# Designing a nanobody against a Paenibacillus DUF1858 protein

The target, a DUF1858 domain-containing protein from Paenibacillus (possibly one domain of it): MNKTLDLTKTVFDLCATDPEIIRIMQSLGFEQIANPVLLNTAGRIMTIPRGAKARGIDMDVIMDTFEREGYHVIGKEGNRNE

The starting nanobody: QVQLQESGGGLVQPGGSLRLSCAASGSDISKYPVGWYRQAPGKQREQVATIFDDGDTLYADSVKGRFTISRDNAKNTVYLQMNSLKPEDTAVYYCNALRFYRTGEVDMSWGQGTQVTVSS

Numbering runs sequentially along each chain, with no antibody scheme. The site is a mostly helical patch of the target, where Leu38, Thr41, Ala42, Ile45, Met46 and Ala54 offer nonpolar surface beside the positively charged Arg50 and Arg55.

The nanobody surrounds target Ile45 with framework Gln47, CDR2 residues Thr50, Phe52 and Leu58, and CDR3 Leu98. Its Asp54 and Asp56 form salt bridges with target Arg50, while Phe100, Val106 and Met108 cover more of the patch.

Every structure and outcome here is computed, and none has been confirmed by experiment. Each step is compared with the working design, the best one so far.

## Step 1: T50L

Introduced into the working design, T50L produces a large loss in predicted binding. The binder's Thr50 rests against target Ile45, and with leucine no reliable complex emerges. Leucine normally suits an isoleucine partner, but among these particular neighbours the extra bulk may be hard to accommodate. The replacement is dropped.

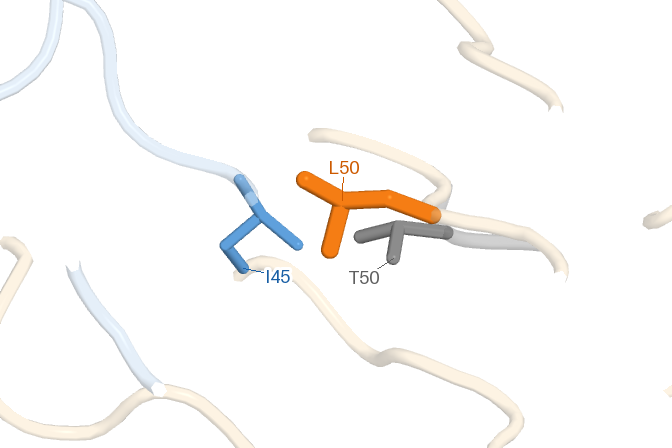
T50L overlaid on the earlier pose beside Ile45, with the old side chain gray, the new one orange and target residues blue. Throughout, dashed lines are the polar contacts of just the one model drawn; the discussion ignores those that don't recur across predictions.

## Step 2: F100D

F100D is predicted to weaken binding severely. The binder's Phe100 lies against target Met46 and Ala54, whereas the aspartate variant finds no convincing placement. A short, charged side chain probably covers that greasy surface poorly and is costly to pull out of water. Phe100 stays.

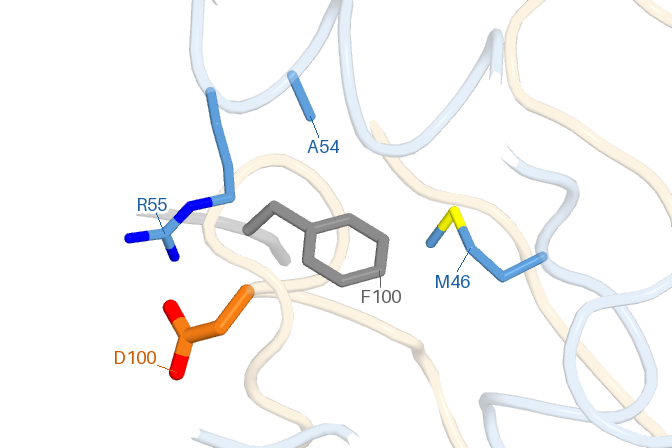
F100D with target Met46, Ala54 and Arg55.

## Step 3: F100I

The F100I variant, modelled with the target, appears to be a stronger binder. Ile100 keeps the contacts with target Met46 and Ala54 and adds Arg55, while the binder's Met108 now reaches target Ala42. The spot seems to want a hydrophobic group, with a compact, branched one fitting better than a ring. F100I is carried forward.

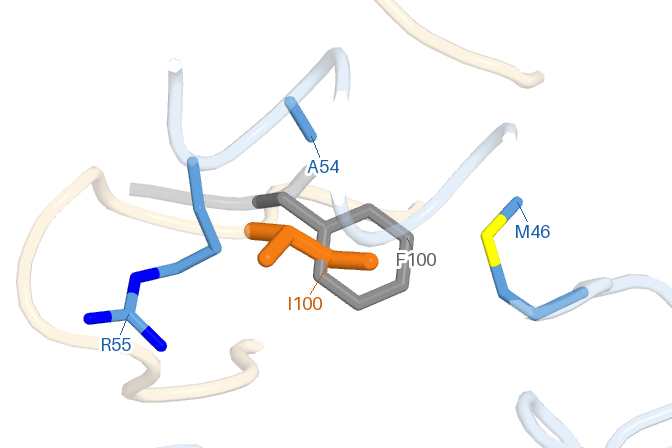
F100I with target Met46, Ala54 and Arg55.

## Step 4: F52L + L98E + I100S + M108Q

Incorporating F52L + L98E + I100S + M108Q is expected to reduce affinity sharply. No dependable pose remains. Binder Phe52 loses the ring that touches target Ile45 and Arg50, and three CDR3 side chains covering the surface from Leu38 to Arg55 turn polar or charged. Lost hydrophobic packing is the likely cause, though no one replacement can be blamed. All are discarded.

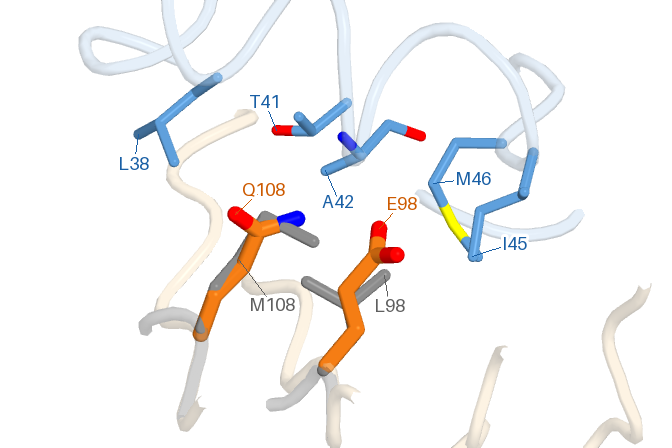
M108Q and L98E overlaid on the earlier pose, with target Leu38, Thr41, Ala42, Ile45 and Met46.

## Step 5: T50F + D54Q + L58W + R102Q

T50F + D54Q + L58W + R102Q brings a steep drop in predicted binding. The model cannot place this variant with confidence. Two large rings may crowd target Ile45, and Gln54 lacks the charge that pairs with target Arg50. The binder also gives up Arg102, which lies against target Arg55 and makes a backbone hydrogen bond with it. Any of these could matter, and none is kept.

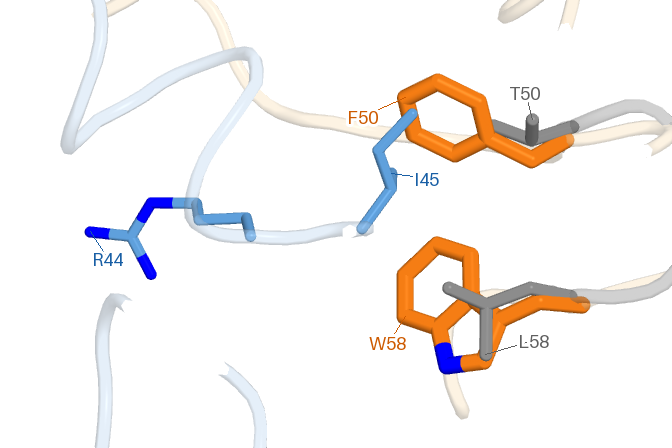
L58W and T50F overlaid on the earlier pose, with target Arg44 and Ile45.

## Step 6: D56F + I100L + Y101L + M108F

D56F + I100L + Y101L + M108F is predicted to weaken binding greatly. The binding mode becomes uncertain. Binder Asp56 gives up its salt bridge to target Arg50, while Tyr101 only grazes Arg55 to begin with. Positions 100 and 108 stay hydrophobic but change shape, so greasiness alone may not be enough, although the four effects cannot be separated. The working design stands.

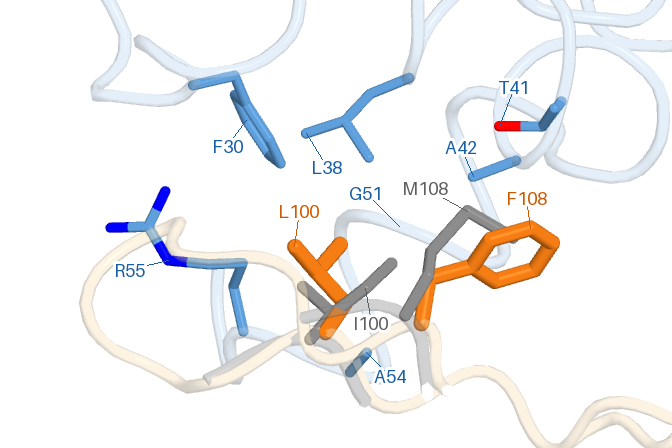
M108F and I100L with target residues including Leu38, Thr41, Ala42, Ala54 and Arg55.

## Step 7: P33A + D56A

Modelled in complex, the P33A + D56A variant looks like a stronger binder. In CDR1, Pro33 brushes target Ile45 and Met46, and Ala33 brushes only Ile45. Ala56 gives up the salt bridge to target Arg50. Three other binder contacts go too: Tyr37 with target Thr41, Leu98 with Met46, and Met108 with Leu38.

These contacts do not explain the gain, and neither replacement is tested alone. Still, the Asp56 salt bridge appears dispensable here. Both are carried forward.

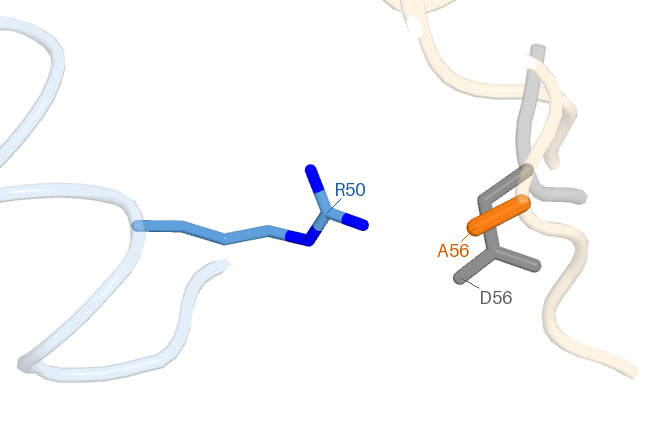
D56A beside target Arg50.

## Step 8: D28P + L58R

Incorporating D28P + L58R is expected to reduce affinity. Binder position 28 makes no stable target contact either way. Position 58 trades leucine's packing against target Ile45 for an arginine that merely skims Thr8, Thr10, Thr47 and Asn79. In this setting, a hydrophobic contact seems to be lost without the new charge finding a partner. The pair is set aside.

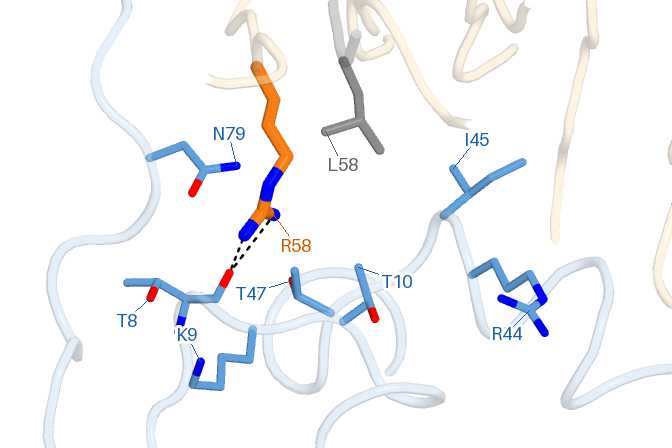
L58R with target residues including Thr8, Thr10, Ile45, Thr47 and Asn79.

## Step 9: F52T + D54E + L98H + G104I

Introduced into the working design, F52T + D54E + L98H + G104I produces a large predicted loss. No trustworthy complex forms. Binder Phe52 and Leu98, both against target Ile45, become more polar, and the acid facing Arg50 grows longer. Isoleucine may also strain CDR3 where Gly104 passes target Gln32 and Arg55. The causes are entangled, and all four are dropped.

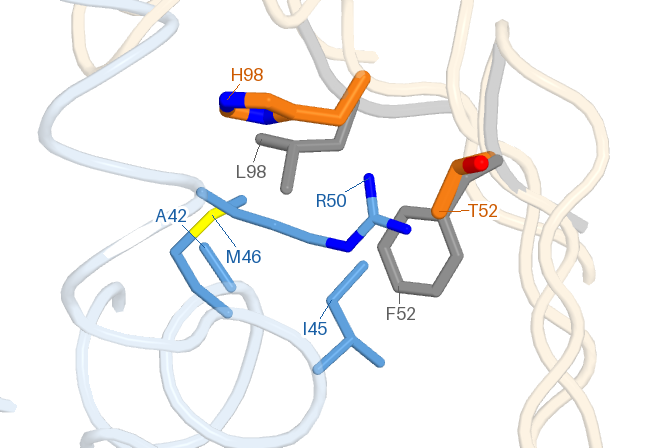
L98H and F52T overlaid on the earlier pose, with target Ala42, Ile45, Met46 and Arg50.

## Step 10: T50L

T50L, now on the updated working design, is predicted to weaken binding substantially. This time there is a pose to inspect. Binder Leu50 sits against target Ile45 and Leu98 regains Met46, but Gln47, Phe52 and Leu58 all lose their packing on Ile45. The larger side chain seems to compete with its current neighbours for the same surface. Thr50 stays.

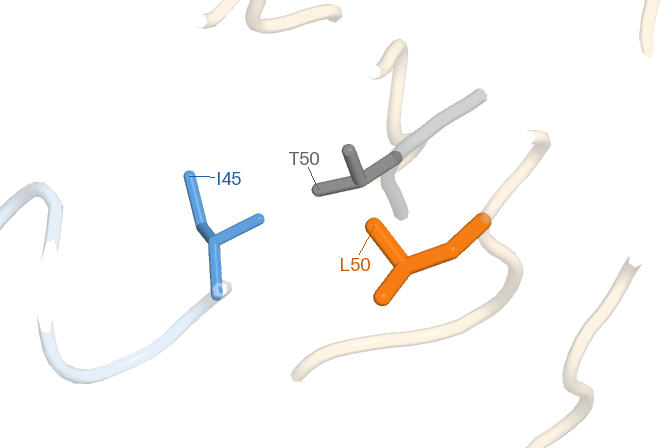
T50L beside target Ile45.

## Step 11: D54V + G104A

The modelled D54V + G104A variant appears to be a much weaker binder. Its placement is unreliable. Valine removes the binder's remaining salt bridge to target Arg50, plausibly leaving that charge unpaired. Alanine adds only a methyl group, but loops often depend on backbone angles that favor glycine, so G104A cannot be cleared. Neither is kept.

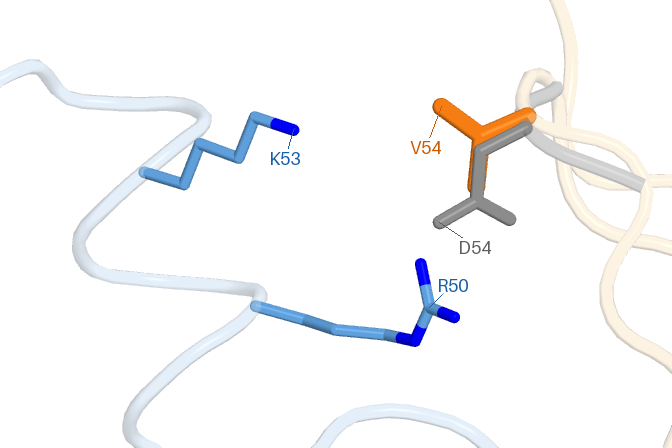
D54V overlaid on the earlier pose, with target Arg50 and Lys53.

## Step 12: T103S + E105S

Incorporating T103S + E105S is expected to leave affinity about the same. Binder position 103 only brushes target Arg55 before and after, and position 105 has no lasting contact. Ile100 loses its packing on Arg55 at no evident cost. These two CDR3 side chains seem peripheral, and the working design is unchanged.

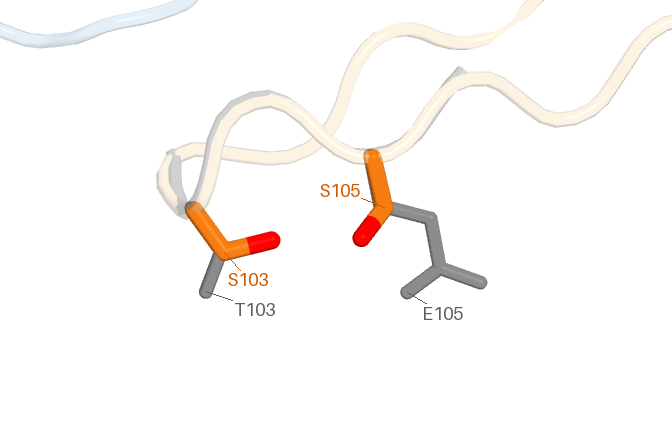
T103S and E105S, with no target residue close enough to draw.

## Step 13: T50E + R102H

T50E + R102H produces a large loss in predicted binding. The model settles on no clear pose. Glu50 would put a charge against hydrophobic target Ile45, a likely penalty. Binder Arg102 makes a backbone hydrogen bond with target Arg55, which histidine could in principle keep unless the loop shifts. Their shares are unknown, and both are dropped.

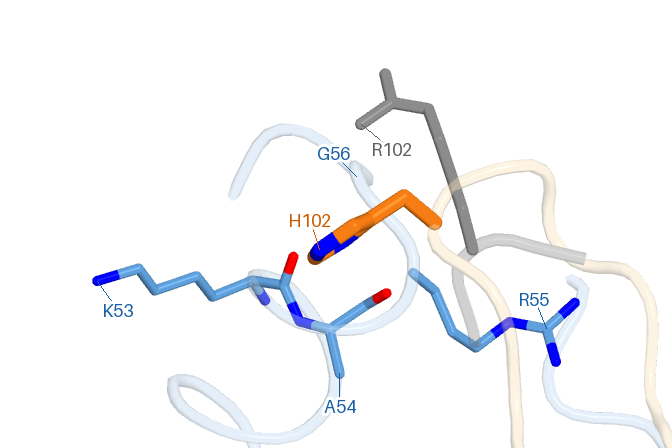
R102H with target Lys53, Ala54, Arg55 and Gly56.

## Step 14: D54G + Y101M + R102Q + G104R

D54G + Y101M + R102Q + G104R is predicted to weaken binding drastically. No credible arrangement is found. The binder loses its salt bridge to target Arg50, and three CDR3 residues near Arg55 change at once. Arg104 could both restrict the loop and repel that target arginine, but the individual effects are unresolved. None is retained.

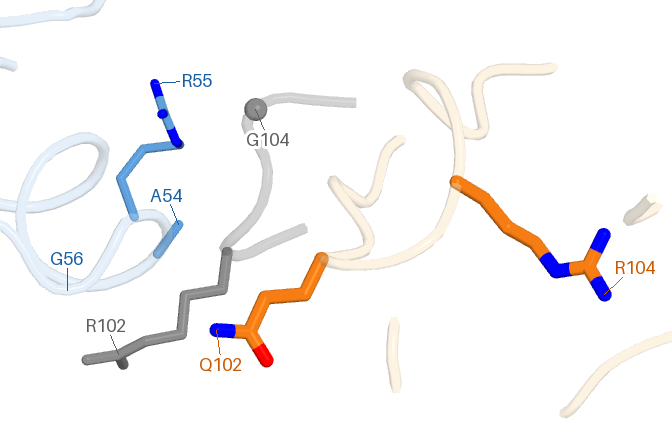
G104R and R102Q overlaid on the earlier pose, with target Ala54, Arg55 and Gly56.

## Step 15: D28P + T50L + L58R + E105R

The D28P + T50L + L58R + E105R variant, modelled with the target, appears to be a stronger binder. Binder Arg58 now hydrogen-bonds to the backbone of target Ile45 and lies against the C-terminal Glu82, forming a salt bridge. Leu50 only grazes Ile45, Gln47 loses its packing there, and Leu98 regains Met46. Positions 28 and 105 still make no stable target contact.

This same working design fares worse with T50L alone or with D28P + L58R. One reading is that removing Leu58 makes room for Leu50, while the altered fit lets Arg58 find partners. E105R is never tested alone, so it may contribute as well. All four are carried forward.

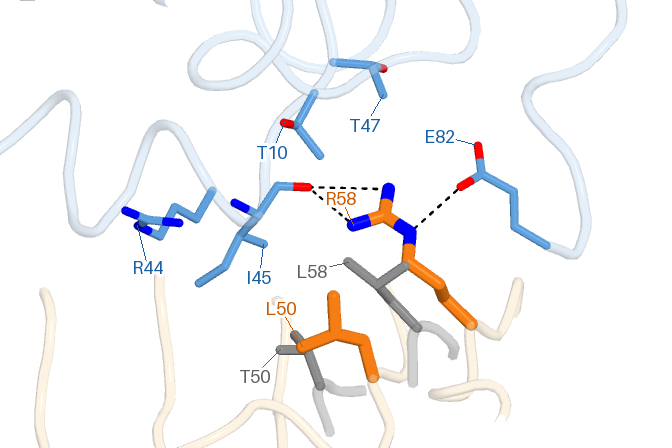
L58R and T50L with target Thr10, Arg44, Ile45, Thr47 and Glu82.

## Step 16: L50V + N96K + L98I + G104L

Incorporating L50V + N96K + L98I + G104L is expected to reduce affinity sharply. The complex is no longer confidently placed. Binder Leu50 and Asn96 touch target Ile45 only lightly, but lysine would bring a charge near it. Isoleucine reshapes Leu98's fit against Ala42, Ile45 and Met46, and Gly104 is lost again. With no single cause identifiable, all are discarded.

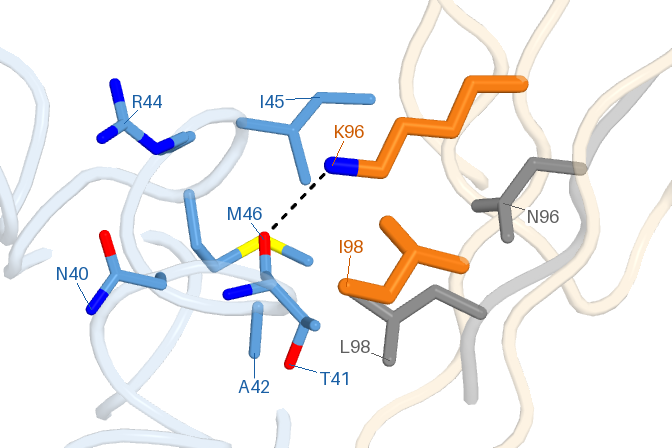
L98I and N96K with target residues including Thr41, Ala42, Ile45 and Met46.

## What this target wants from a binder

The best design comes from step 15. It carries D28P + P33A + T50L + D56A + L58R + F100I + E105R and is predicted to bind far better than the start, with a confidently modelled interface.

Its sequence: QVQLQESGGGLVQPGGSLRLSCAASGSPISKYAVGWYRQAPGKQREQVALIFDDGATRYADSVKGRFTISRDNAKNTVYLQMNSLKPEDTAVYYCNALRIYRTGRVDMSWGQGTQVTVSS

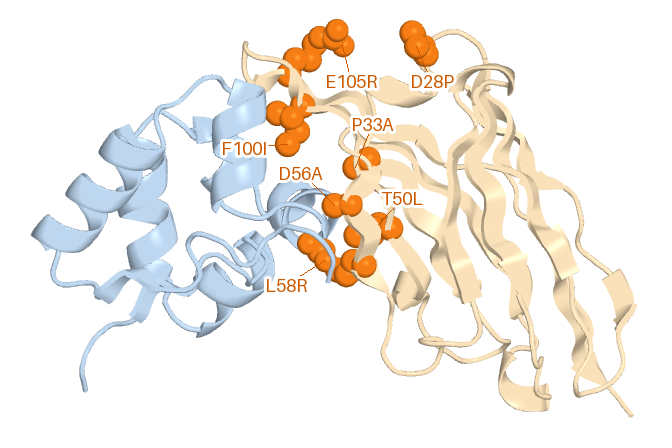
The final complex, with the target pale blue, the binder pale orange and side chains that differ from the start as orange spheres.

The predictions favor closely fitted hydrophobic side chains across the helical patch. Binder Phe52 covers target Ile45 and Arg50, Leu98 covers Ala42, Ile45 and Met46, Val106 meets Leu38, and Met108 meets Thr41 and Ala42. The clearest single lesson is at position 100, against target Met46, Ala54 and Arg55, where isoleucine outperforms phenylalanine and aspartate does far worse.

Around that core, they favor a few polar anchors: binder Asp54 paired with target Arg50, a backbone hydrogen bond between Arg102 and target Arg55, and Arg58 reaching the Ile45 backbone and Glu82. Binder Thr57 adds backbone hydrogen bonds with target Asn81 and Glu82, though a chain end may be more mobile than it looks in a model.

The predictions disfavor charges on the hydrophobic patch, crowding around target Ile45, and adding Leu50 while Leu58 is still present. Every variant that replaces binder Phe52, Asp54, Leu98, Arg102, Gly104 or Met108 fares much worse, though always with other replacements alongside, so keeping them is a precaution. Positions 56, 103 and 105 look more forgiving, and 50 and 58 are best explored together.